Mutating a minibinder against a prepilin-type protein

The target is a prepilin-type cleavage/methylation domain-containing protein from Pseudomonadota.

Target sequence: MLDLFSVLYASYLLVTPVQGSVAAYQAQQARSELATAEQVARAIGDDIGAYYLLNKRIPADLKQAGYSKPLPDMIDSVQIRERDGILRVNMKDERFAGGGLIFNPSLTEGGSIQWRCSGVRLPWYWLPASCQAYRPATQPGAATP

Starting binder, 78 residues: MDDDTLRAIYDLYERYERNPGSRAESNRRIAALIAAAGLDEWDFELQGGNWEARLELAERLGEPERAAYYRRLLEEAQ

Computed backbone of the complex, before any changes:
């Protein structure tokens, strides 16, 4: 506890404007790339959902899902987990250190597929807002069966 | 996964959230801890790594300052 406050205090006072500007720039770049990755992942998720609703099977890869667009340069790979359709987006840049975004599918009452997003080993404040707090739409005490 | 391992993982999450420029080592450690527990990394990150899971652990371990922090984050995300 004392180490955290001491580090924050020293960092606040000792961080030069140049060094602080680099950190802010890196955070903004990370947020921009992750926002793009989310948009791409949701487009892929639409194709996966359409495939699933038609075929009653999870596609093995993006090609089978019908997604043929090239991935943007910041994305290393996109993986579909066969058993449950979870979608993982792996980012290229070393600042992500193997982290990325993960999307969990569910069926809505209307029969469409909804995707919930979360981050994998990334600071929460780099994530798009829709990926920051992974919790149910209803409060635990307010939930209905 | 036992509470000691969860505490270690969540401490590493907090470390890189304070200083994301040094998180490559934290991420290697986190991945190793998840693997040593025999868990799938994807399942863990979806269920065990979110703010609610961190709050539940803080409450179980009697860490009131941590619990207040995650409670505030969850409230602000509403």
């Amino acid at each position: 506890m004392l180490d955290l406050f001491s580090v924050l205090y020293a960092s606040y006072l000792l961080v030069t404007p140049v060094q602080g500007s680099v950190a802010a720039y890196q955070a903004q770049q990370a947020r921009s790339e992750l926002a793009t990755a989310e948009q791409v992942a949701r487009a892929i998720g639409d194709d996966i959902g359409a495939y699933y609703l038609l075929n009653k099977r999870i596609p093995a890869d993006l090609k089978q899902a019908g997604y043929s667009k090239p991935l943007p340069d910041m994305i290393d790979s996109v993986q579909i987990r066969e058993r449950d359709g979870i979608l993982r987006v792996n980012m290229k840049d070393e600042r992500f250190a193997g982290g990325g975004l993960i999307f969990n599918p569910s069926l809505t009452e209307g029969g469409s597929i909804q995707w919930r997003c979360s981050g994998v080993r990334l600071p929460w404040y780099w994530l798009p807002a829709s990926c920051q707090a992974y919790r149910p739409a209803t409060q635990p005490g307010a939930a209905t069966p | 996964m036992d509470d000691d391992t969860l505490r270690a993982i969540y401490d590493l999450y907090e470390r890189y959230e304070r200083n994301p420029g040094s998180r490559a080592e934290s991420n290697r450690r986190i991945a190793a801890l998840i693997a040593a527990a025999g868990l799938d990394e994807w399942d863990f990150e979806l269920q065990g790594g979110n703010w609610e899971a961190r709050l539940e652990l803080a409450e179980r371990l009697g860490e009131p300052e941590r619990a207040a922090y995650y409670r505030r984050l969850l409230e602000e995300a509403q």

The site on the target includes an arginine-rich patch (R81, R83, R88) beside the hydrophobic strand residues I86 and I102, and a stretch from V120 to W126 with F96 and A97 nearby. All structures and binding changes here are computed, and none is measured in the lab. Every mutation is in the binder, and each variant is compared with the parent, the best design so far.

Problem. Predict the consequence of E17Q in helix 1 and D43T in helix 3 for target engagement.

Solution. Much weaker engagement is predicted, with no reliable placement of the binder. In the parent, E17 rests against target P123 and W124, and D43 forms salt bridges with target R81 and R83. Removing negative charge beside arginines is plausibly costly, but the effects cannot be separated. The parent stays.

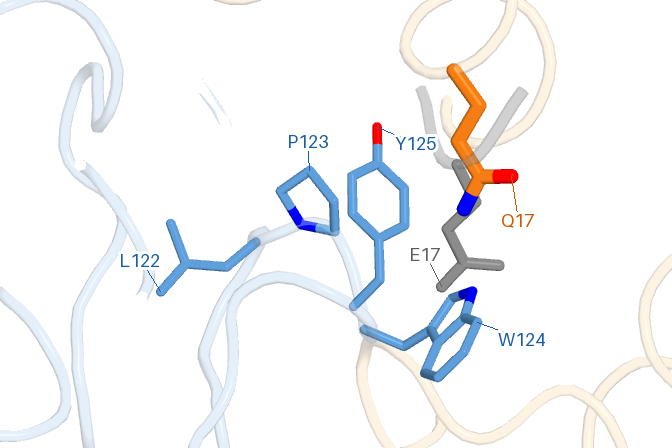
E17Q beside target L122, P123, W124 and Y125, with the old side chain gray, the new one orange and target residues blue. Here and below, any dashes link polar atoms that lie close in one sampled model; the text follows the consensus of the predictions, so the two can differ.

Problem. In brief, what is the expected effect of W42M, in helix 3, on binding?

Solution. It is expected to enhance binding. Tryptophan lies across target Q79, R81, I86, R88 and I102. Methionine keeps R81, R88 and I102, while binder E41 gains contact with target V120. A slimmer, flexible chain may suit this crowded, charged patch better than a bulky ring. This variant becomes the parent.

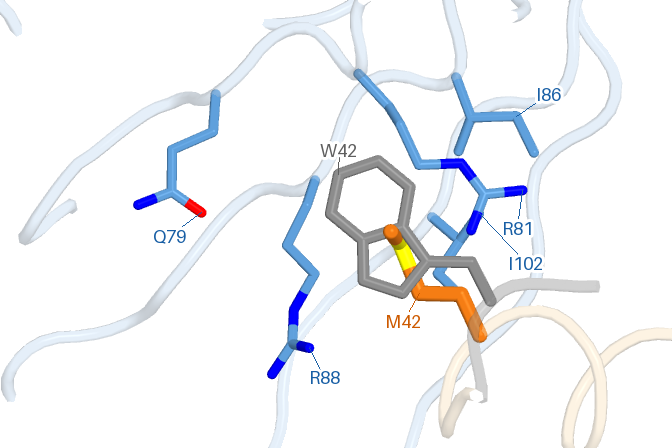
W42M among target Q79, R81, I86, R88 and I102.

Problem. After R18Q in helix 1 and M42W in helix 3, should the binder hold the target more or less avidly?

Solution. Less avidly, the prediction suggests. Neither residue at position 18 touches the target consistently, and tryptophan recovers its contacts with target Q79 and I86. The result agrees with the preference for methionine, although R18Q may contribute. The parent is kept.

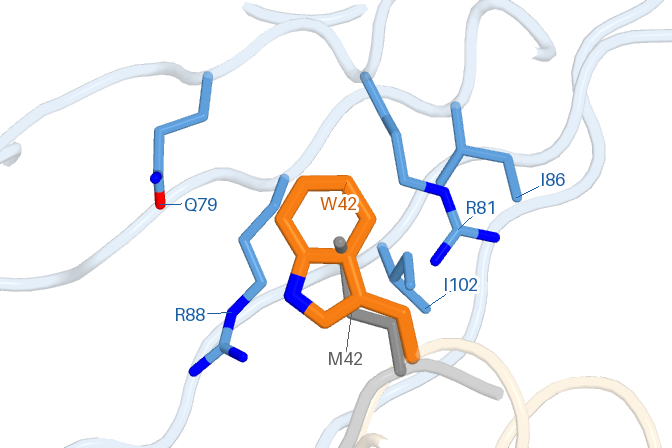
M42W with target Q79, R81, I86, R88 and I102.

Problem. Predict how R66G, in helix 5, affects engagement.

Solution. Engagement is predicted to be far weaker, and no dependable pose emerges. Binder R66 has no lasting target contact in this parent, so contacts do not explain the loss. Glycine may destabilize the helix by freeing its backbone. The mutation is dropped.

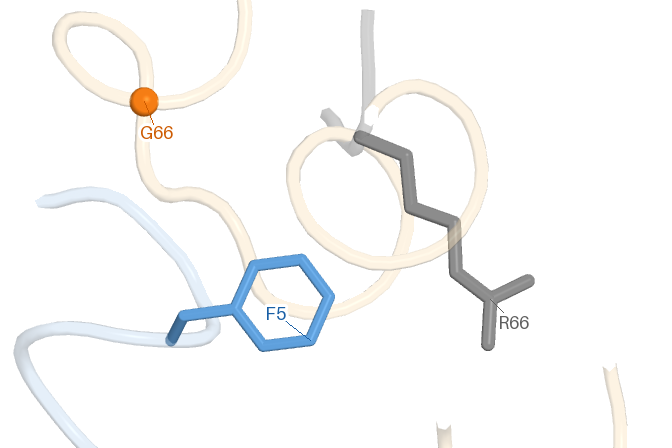
R66G near target F5, with the variant laid onto the parent's pose.

Problem. What effect on binding is expected from N27S in helix 2 together with M42E in helix 3?

Solution. They are expected to enhance binding. Serine keeps asparagine's hydrogen bond to the backbone of target A97 and also bonds to R121. Glutamate at 42 lies against target I86 and I102 and adds a salt bridge with R88, suggesting a good match for a surface that is both hydrophobic and positive. Neither mutation can take sole credit, and both pass into the new parent.

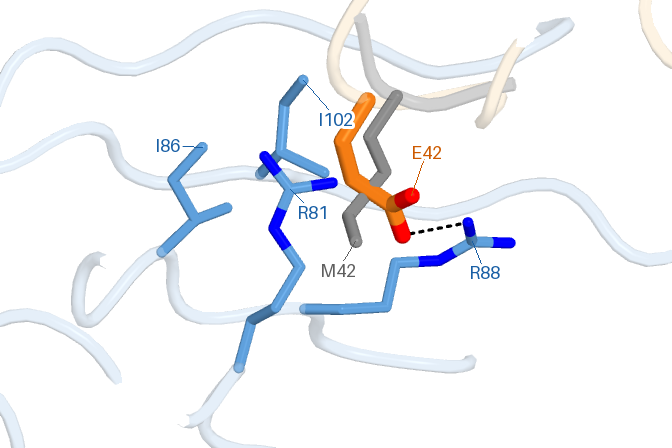
M42E among target R81, I86, R88 and I102.

Problem. After D40E, in the loop before helix 3, and E42F, in that helix, is binding likely to be more or less avid?

Solution. Far less avid, by prediction, with no trustworthy pose. Binder D40 pairs with target R81 and R83, and E42 with target R88. Phenylalanine removes a charge and restores bulk, while the longer acid at 40 may sit poorly. Either could be responsible. The parent stands.

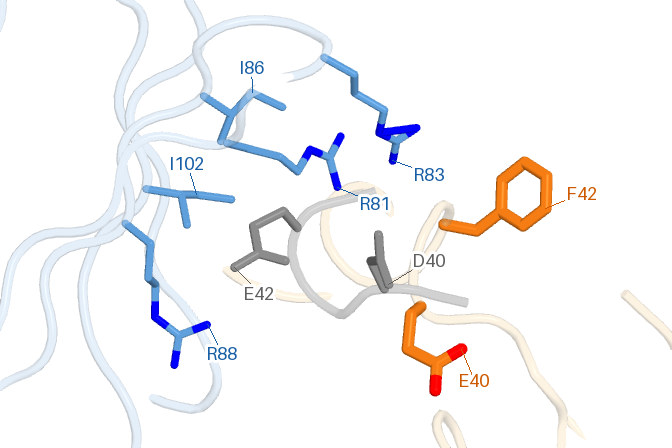
E42F and D40E near target R81, R83, I86, R88 and I102, laid onto the parent's pose.

Problem. Predict the consequence of I30L, in helix 2, for engagement.

Solution. Much weaker engagement is predicted. Both isomers lean on target R121, and although binder E14 loses a hydrogen bond to target Y9, the contacts hardly explain so large a drop. Isoleucine's branching near the backbone may matter for fit. I30 stays.

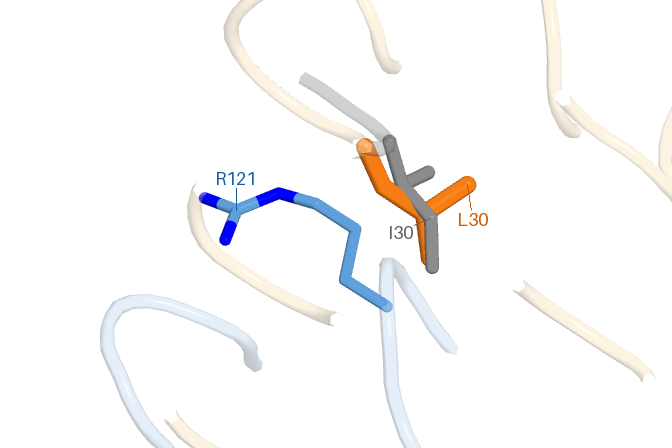
I30L beside target R121.

Problem. Briefly, what should Y69M, in helix 5, do to binding?

Solution. It is expected to diminish binding greatly. Tyrosine rests on target Y9 and L13, whereas methionine finds no consistent partner and the binder shifts. The broad ring and its hydroxyl may help to steady this edge of the interface. Y69 is retained.

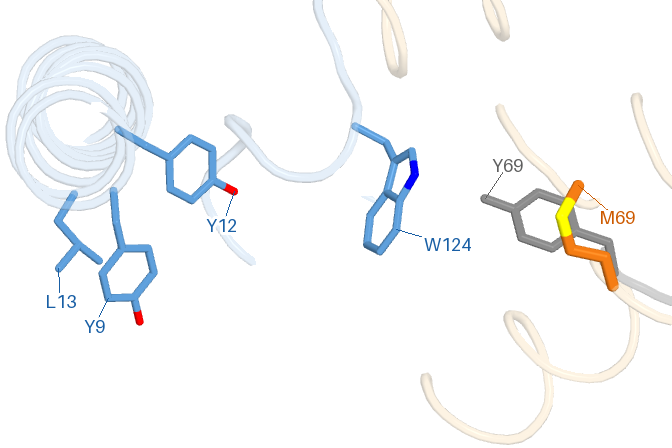
Y69M near target Y9, Y12, L13 and W124.

Problem. After E17M, in helix 1, does the modelled binder hold on more or less avidly?

Solution. Much less avidly, in the model. Glutamate lies along target P123, W124 and Y125, with hydrogen bonding to W124 and Y125. Methionine keeps only P123, the binder moves, and its W51 leaves target W124. The carboxylate probably helps to position helix 1, which would also fit the earlier variant containing E17Q. E17 stays.

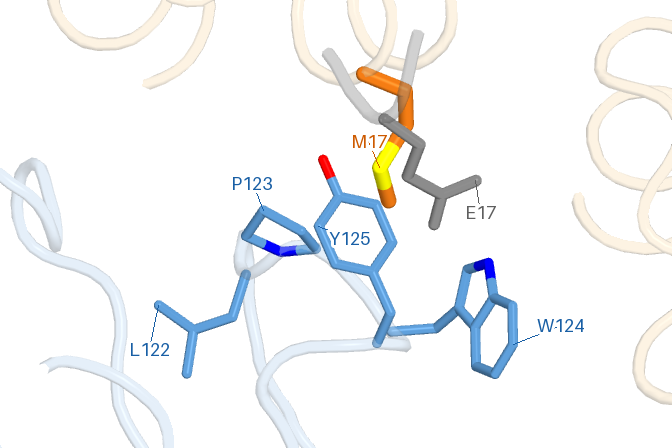
E17M beside target L122, P123, W124 and Y125.

Problem. Predict the consequence of Y16F in helix 1 and R66K in helix 5 for engagement.

Solution. Far weaker engagement is predicted. Phenylalanine still covers target R121, L122 and P123 but lacks tyrosine's hydrogen bond to the R121 backbone. Binder R66 touches target Y9 in this parent, and lysine does not. The pose changes, and neither mutation can be singled out. Both are discarded.

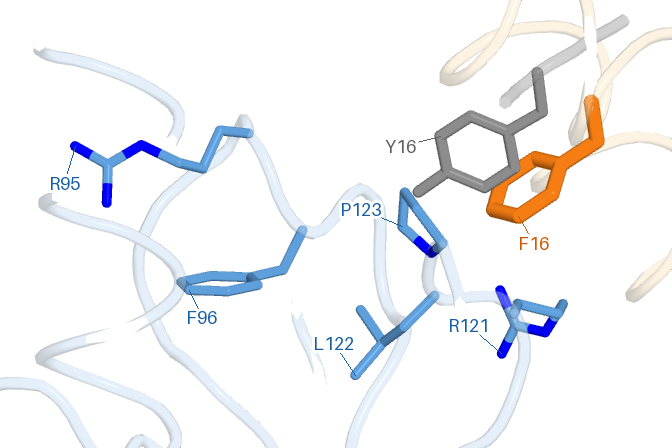
Y16F with target R95, F96, R121, L122 and P123.

Problem. What is the expected effect of Y16W, in helix 1, on binding?

Solution. It is expected to diminish binding sharply. Tryptophan contacts the same target residues, R121 to P123, without the backbone hydrogen bond. The binder shifts and its E17 loses target P123, so the larger ring may be pushing its neighbors out of place. The parent is unchanged.

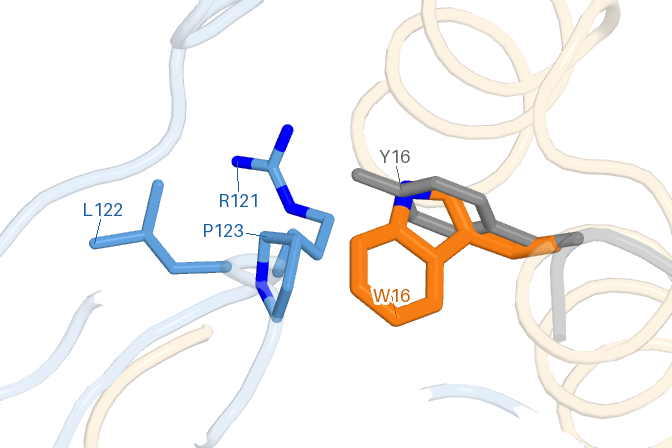
Y16W against target R121, L122 and P123, with the parent laid onto the variant's pose.

Problem. After E41M, in helix 3, should binding be more or less avid?

Solution. Far less avid, according to the prediction, which cannot place the binder with confidence. Binder E41 forms salt bridges with target R88 and R121 and touches V120. Methionine offers similar length without charge, so the charge is probably what counts. E41 is kept.

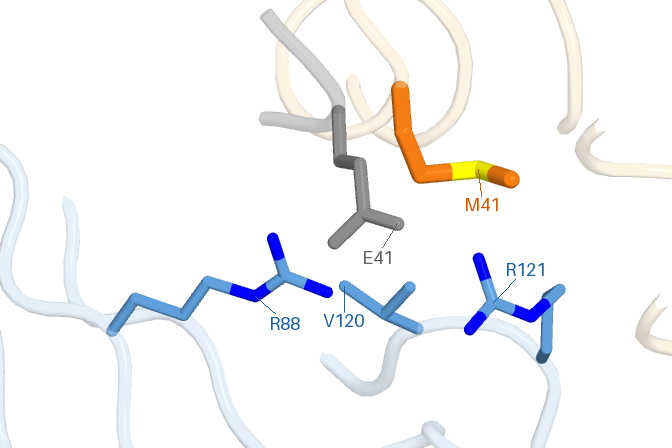
E41M among target R88, V120 and R121.

Problem. Predict how R23M, in helix 2, affects engagement.

Solution. Stronger engagement is predicted. In the parent, arginine touches only target W126. Methionine nestles among target F96, A97, L122, P123 and W126, and binder P20 regains W126. A flexible, uncharged chain seems to suit this hydrophobic hollow, and it also removes positive charge near target R121. This variant becomes the parent.

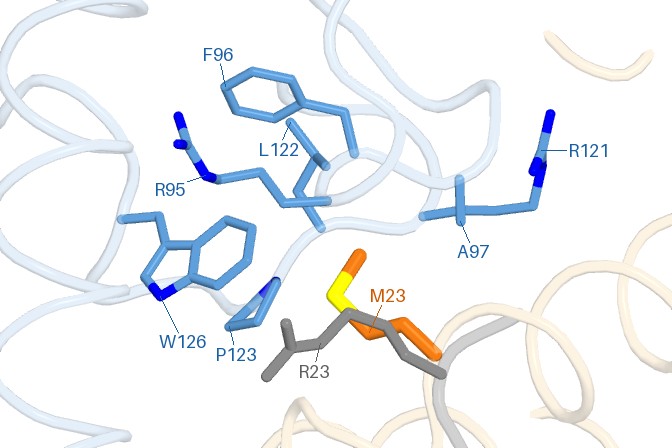
R23M among target R95, F96, A97, R121, L122, P123 and W126.

Problem. In short, what is expected from Y16A in helix 1 combined with L46P in helix 3?

Solution. Binding is expected to diminish greatly. Alanine only grazes the target where tyrosine covers R121 to P123, and proline gives up leucine's packing on target I102, N104 and Y134. The binder shifts, pulling its M23 off target F96 and A97. Proline may also distort the helix, though its share is not isolated. The parent stays.

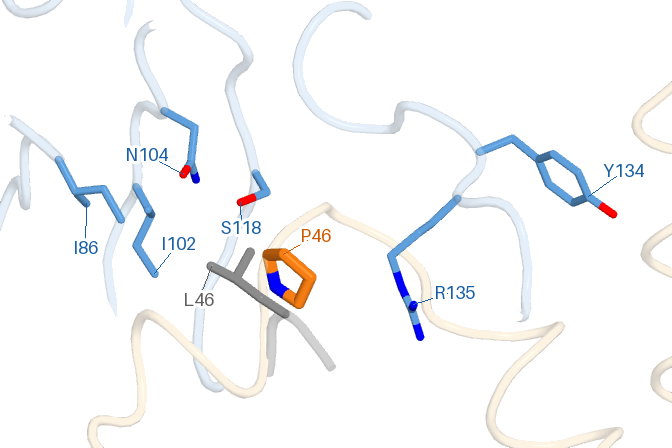
L46P near target I86, I102, N104, S118, Y134 and R135.

Problem. After E42D, in helix 3, is the binder predicted to bind more or less avidly?

Solution. Less avidly, the model suggests. Aspartate keeps the salt bridge with target R88 and the contact with I102 but loses I86, and binder D40 no longer pairs with target R83. Since the charge is unchanged, glutamate's extra reach appears useful. E42 remains.

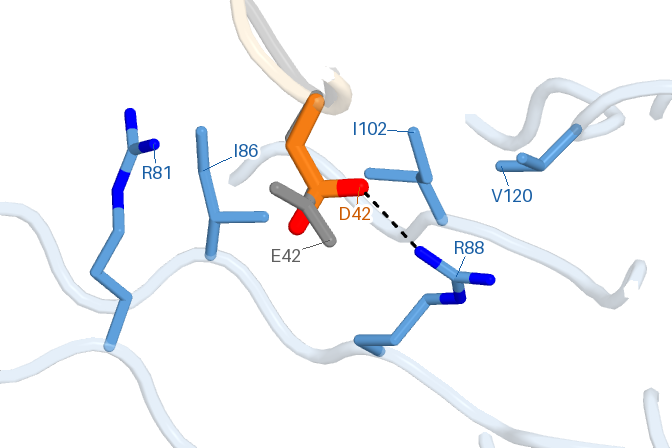
E42D among target R81, I86, R88, I102 and V120.

Problem. Predict the consequence of Y16G and R18S, both in helix 1, for engagement.

Solution. Probably little change in predicted engagement. Glycine gives up tyrosine's contacts with target R121 to P123 and merely brushes Y125, while position 18 still has no regular partner. Binder Y13 gains packing and a hydrogen bond at target R121, perhaps compensating. Y16 is thus dispensable in this pairing, which casts suspicion on L46P in the Y16A variant. The parent is kept.

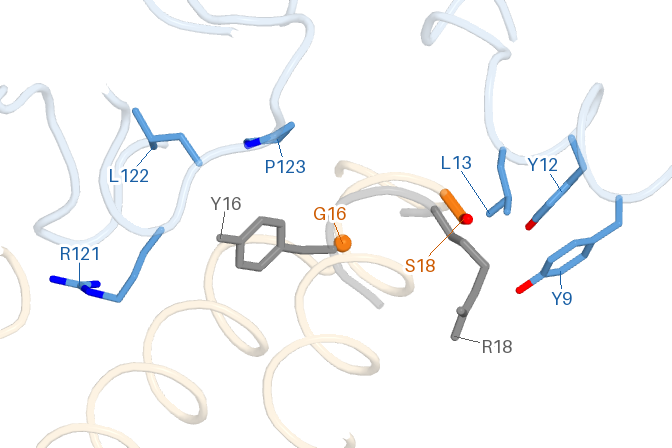
Y16G and R18S near target Y9, Y12, L13, R121, L122 and P123.

Problem. What is the expected effect of Q47L, in helix 3, on binding?

Solution. It is expected to diminish binding greatly. Glutamine only skims target P136, leucine makes no lasting contact, and the binder moves. So faint a contact does not account for the size of the loss. Q47 stays.

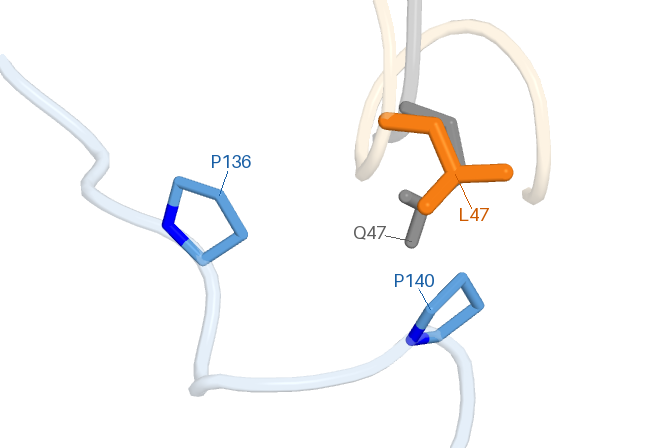
Q47L near target P136 and P140.

Problem. After N50Y, in the loop before helix 4, should binding be more or less avid?

Solution. Less avid, by prediction. Asparagine rests on target P136, whereas tyrosine reaches A133 and Y134. The pose shifts, and binder Y69 loses its hydrogen bond to target W124. The ring may be too large to fit without moving the binder. The parent stands.

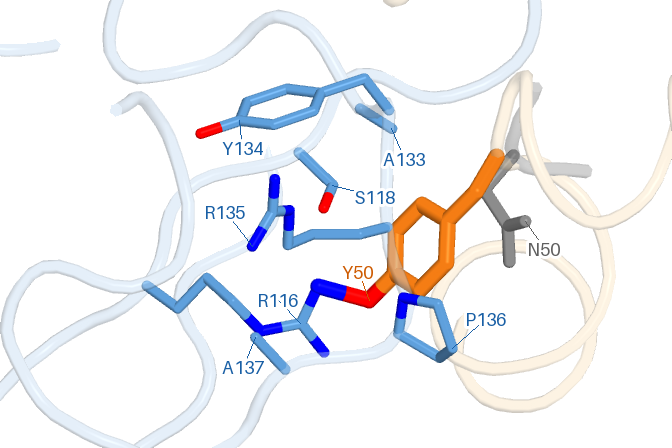
N50Y with target R116, S118 and A133 to A137.

The best design overall is the variant that introduces R23M. It differs from the start by R23M, N27S and W42E, has a confidently modelled interface, and is predicted to bind far better.

Final sequence: MDDDTLRAIYDLYERYERNPGSMAESSRRIAALIAAAGLDEEDFELQGGNWEARLELAERLGEPERAAYYRRLLEEAQ

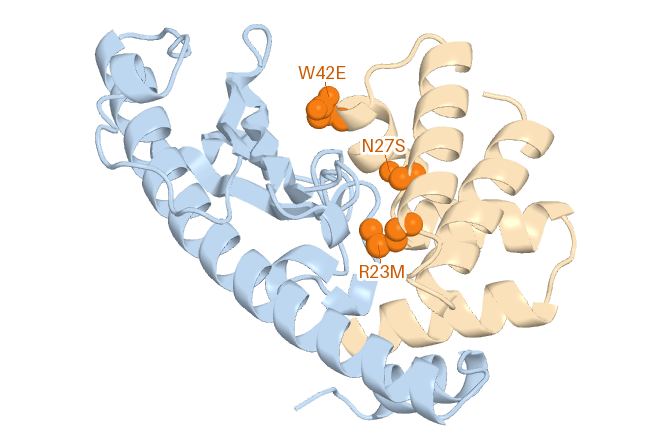
The final complex, with the target pale blue, the binder pale orange and side chains that differ from the start as orange spheres.

Against this target, the predictions favor an acidic run at binder positions 40 to 43, facing target R81, R83, R88 and R121. The evidence is clearest for charge at 41 and for glutamate at 42, which is long enough to reach target I86 and I102 as well. They also favor a flexible hydrophobic chain at 23, in the hollow around target F96, L122 and W126.

Around these, the favored binder has glutamate at 17 along target P123 to Y125, isoleucine at 30 against target R121, and tyrosine at 69 beside target W124. Serine at 27 and leucine at 46 belong to the best design but are never varied alone. Tyrosine at 16 fits well without being essential.

The predictions argue against large rings at binder positions 42 and 50, tryptophan at 16, and methionine in place of E17, E41 or Y69. They also disfavor glycine at 66, leucine at 47 and possibly proline at 46. Even a conservative swap, or a change at a residue with little target contact, can carry a large predicted cost.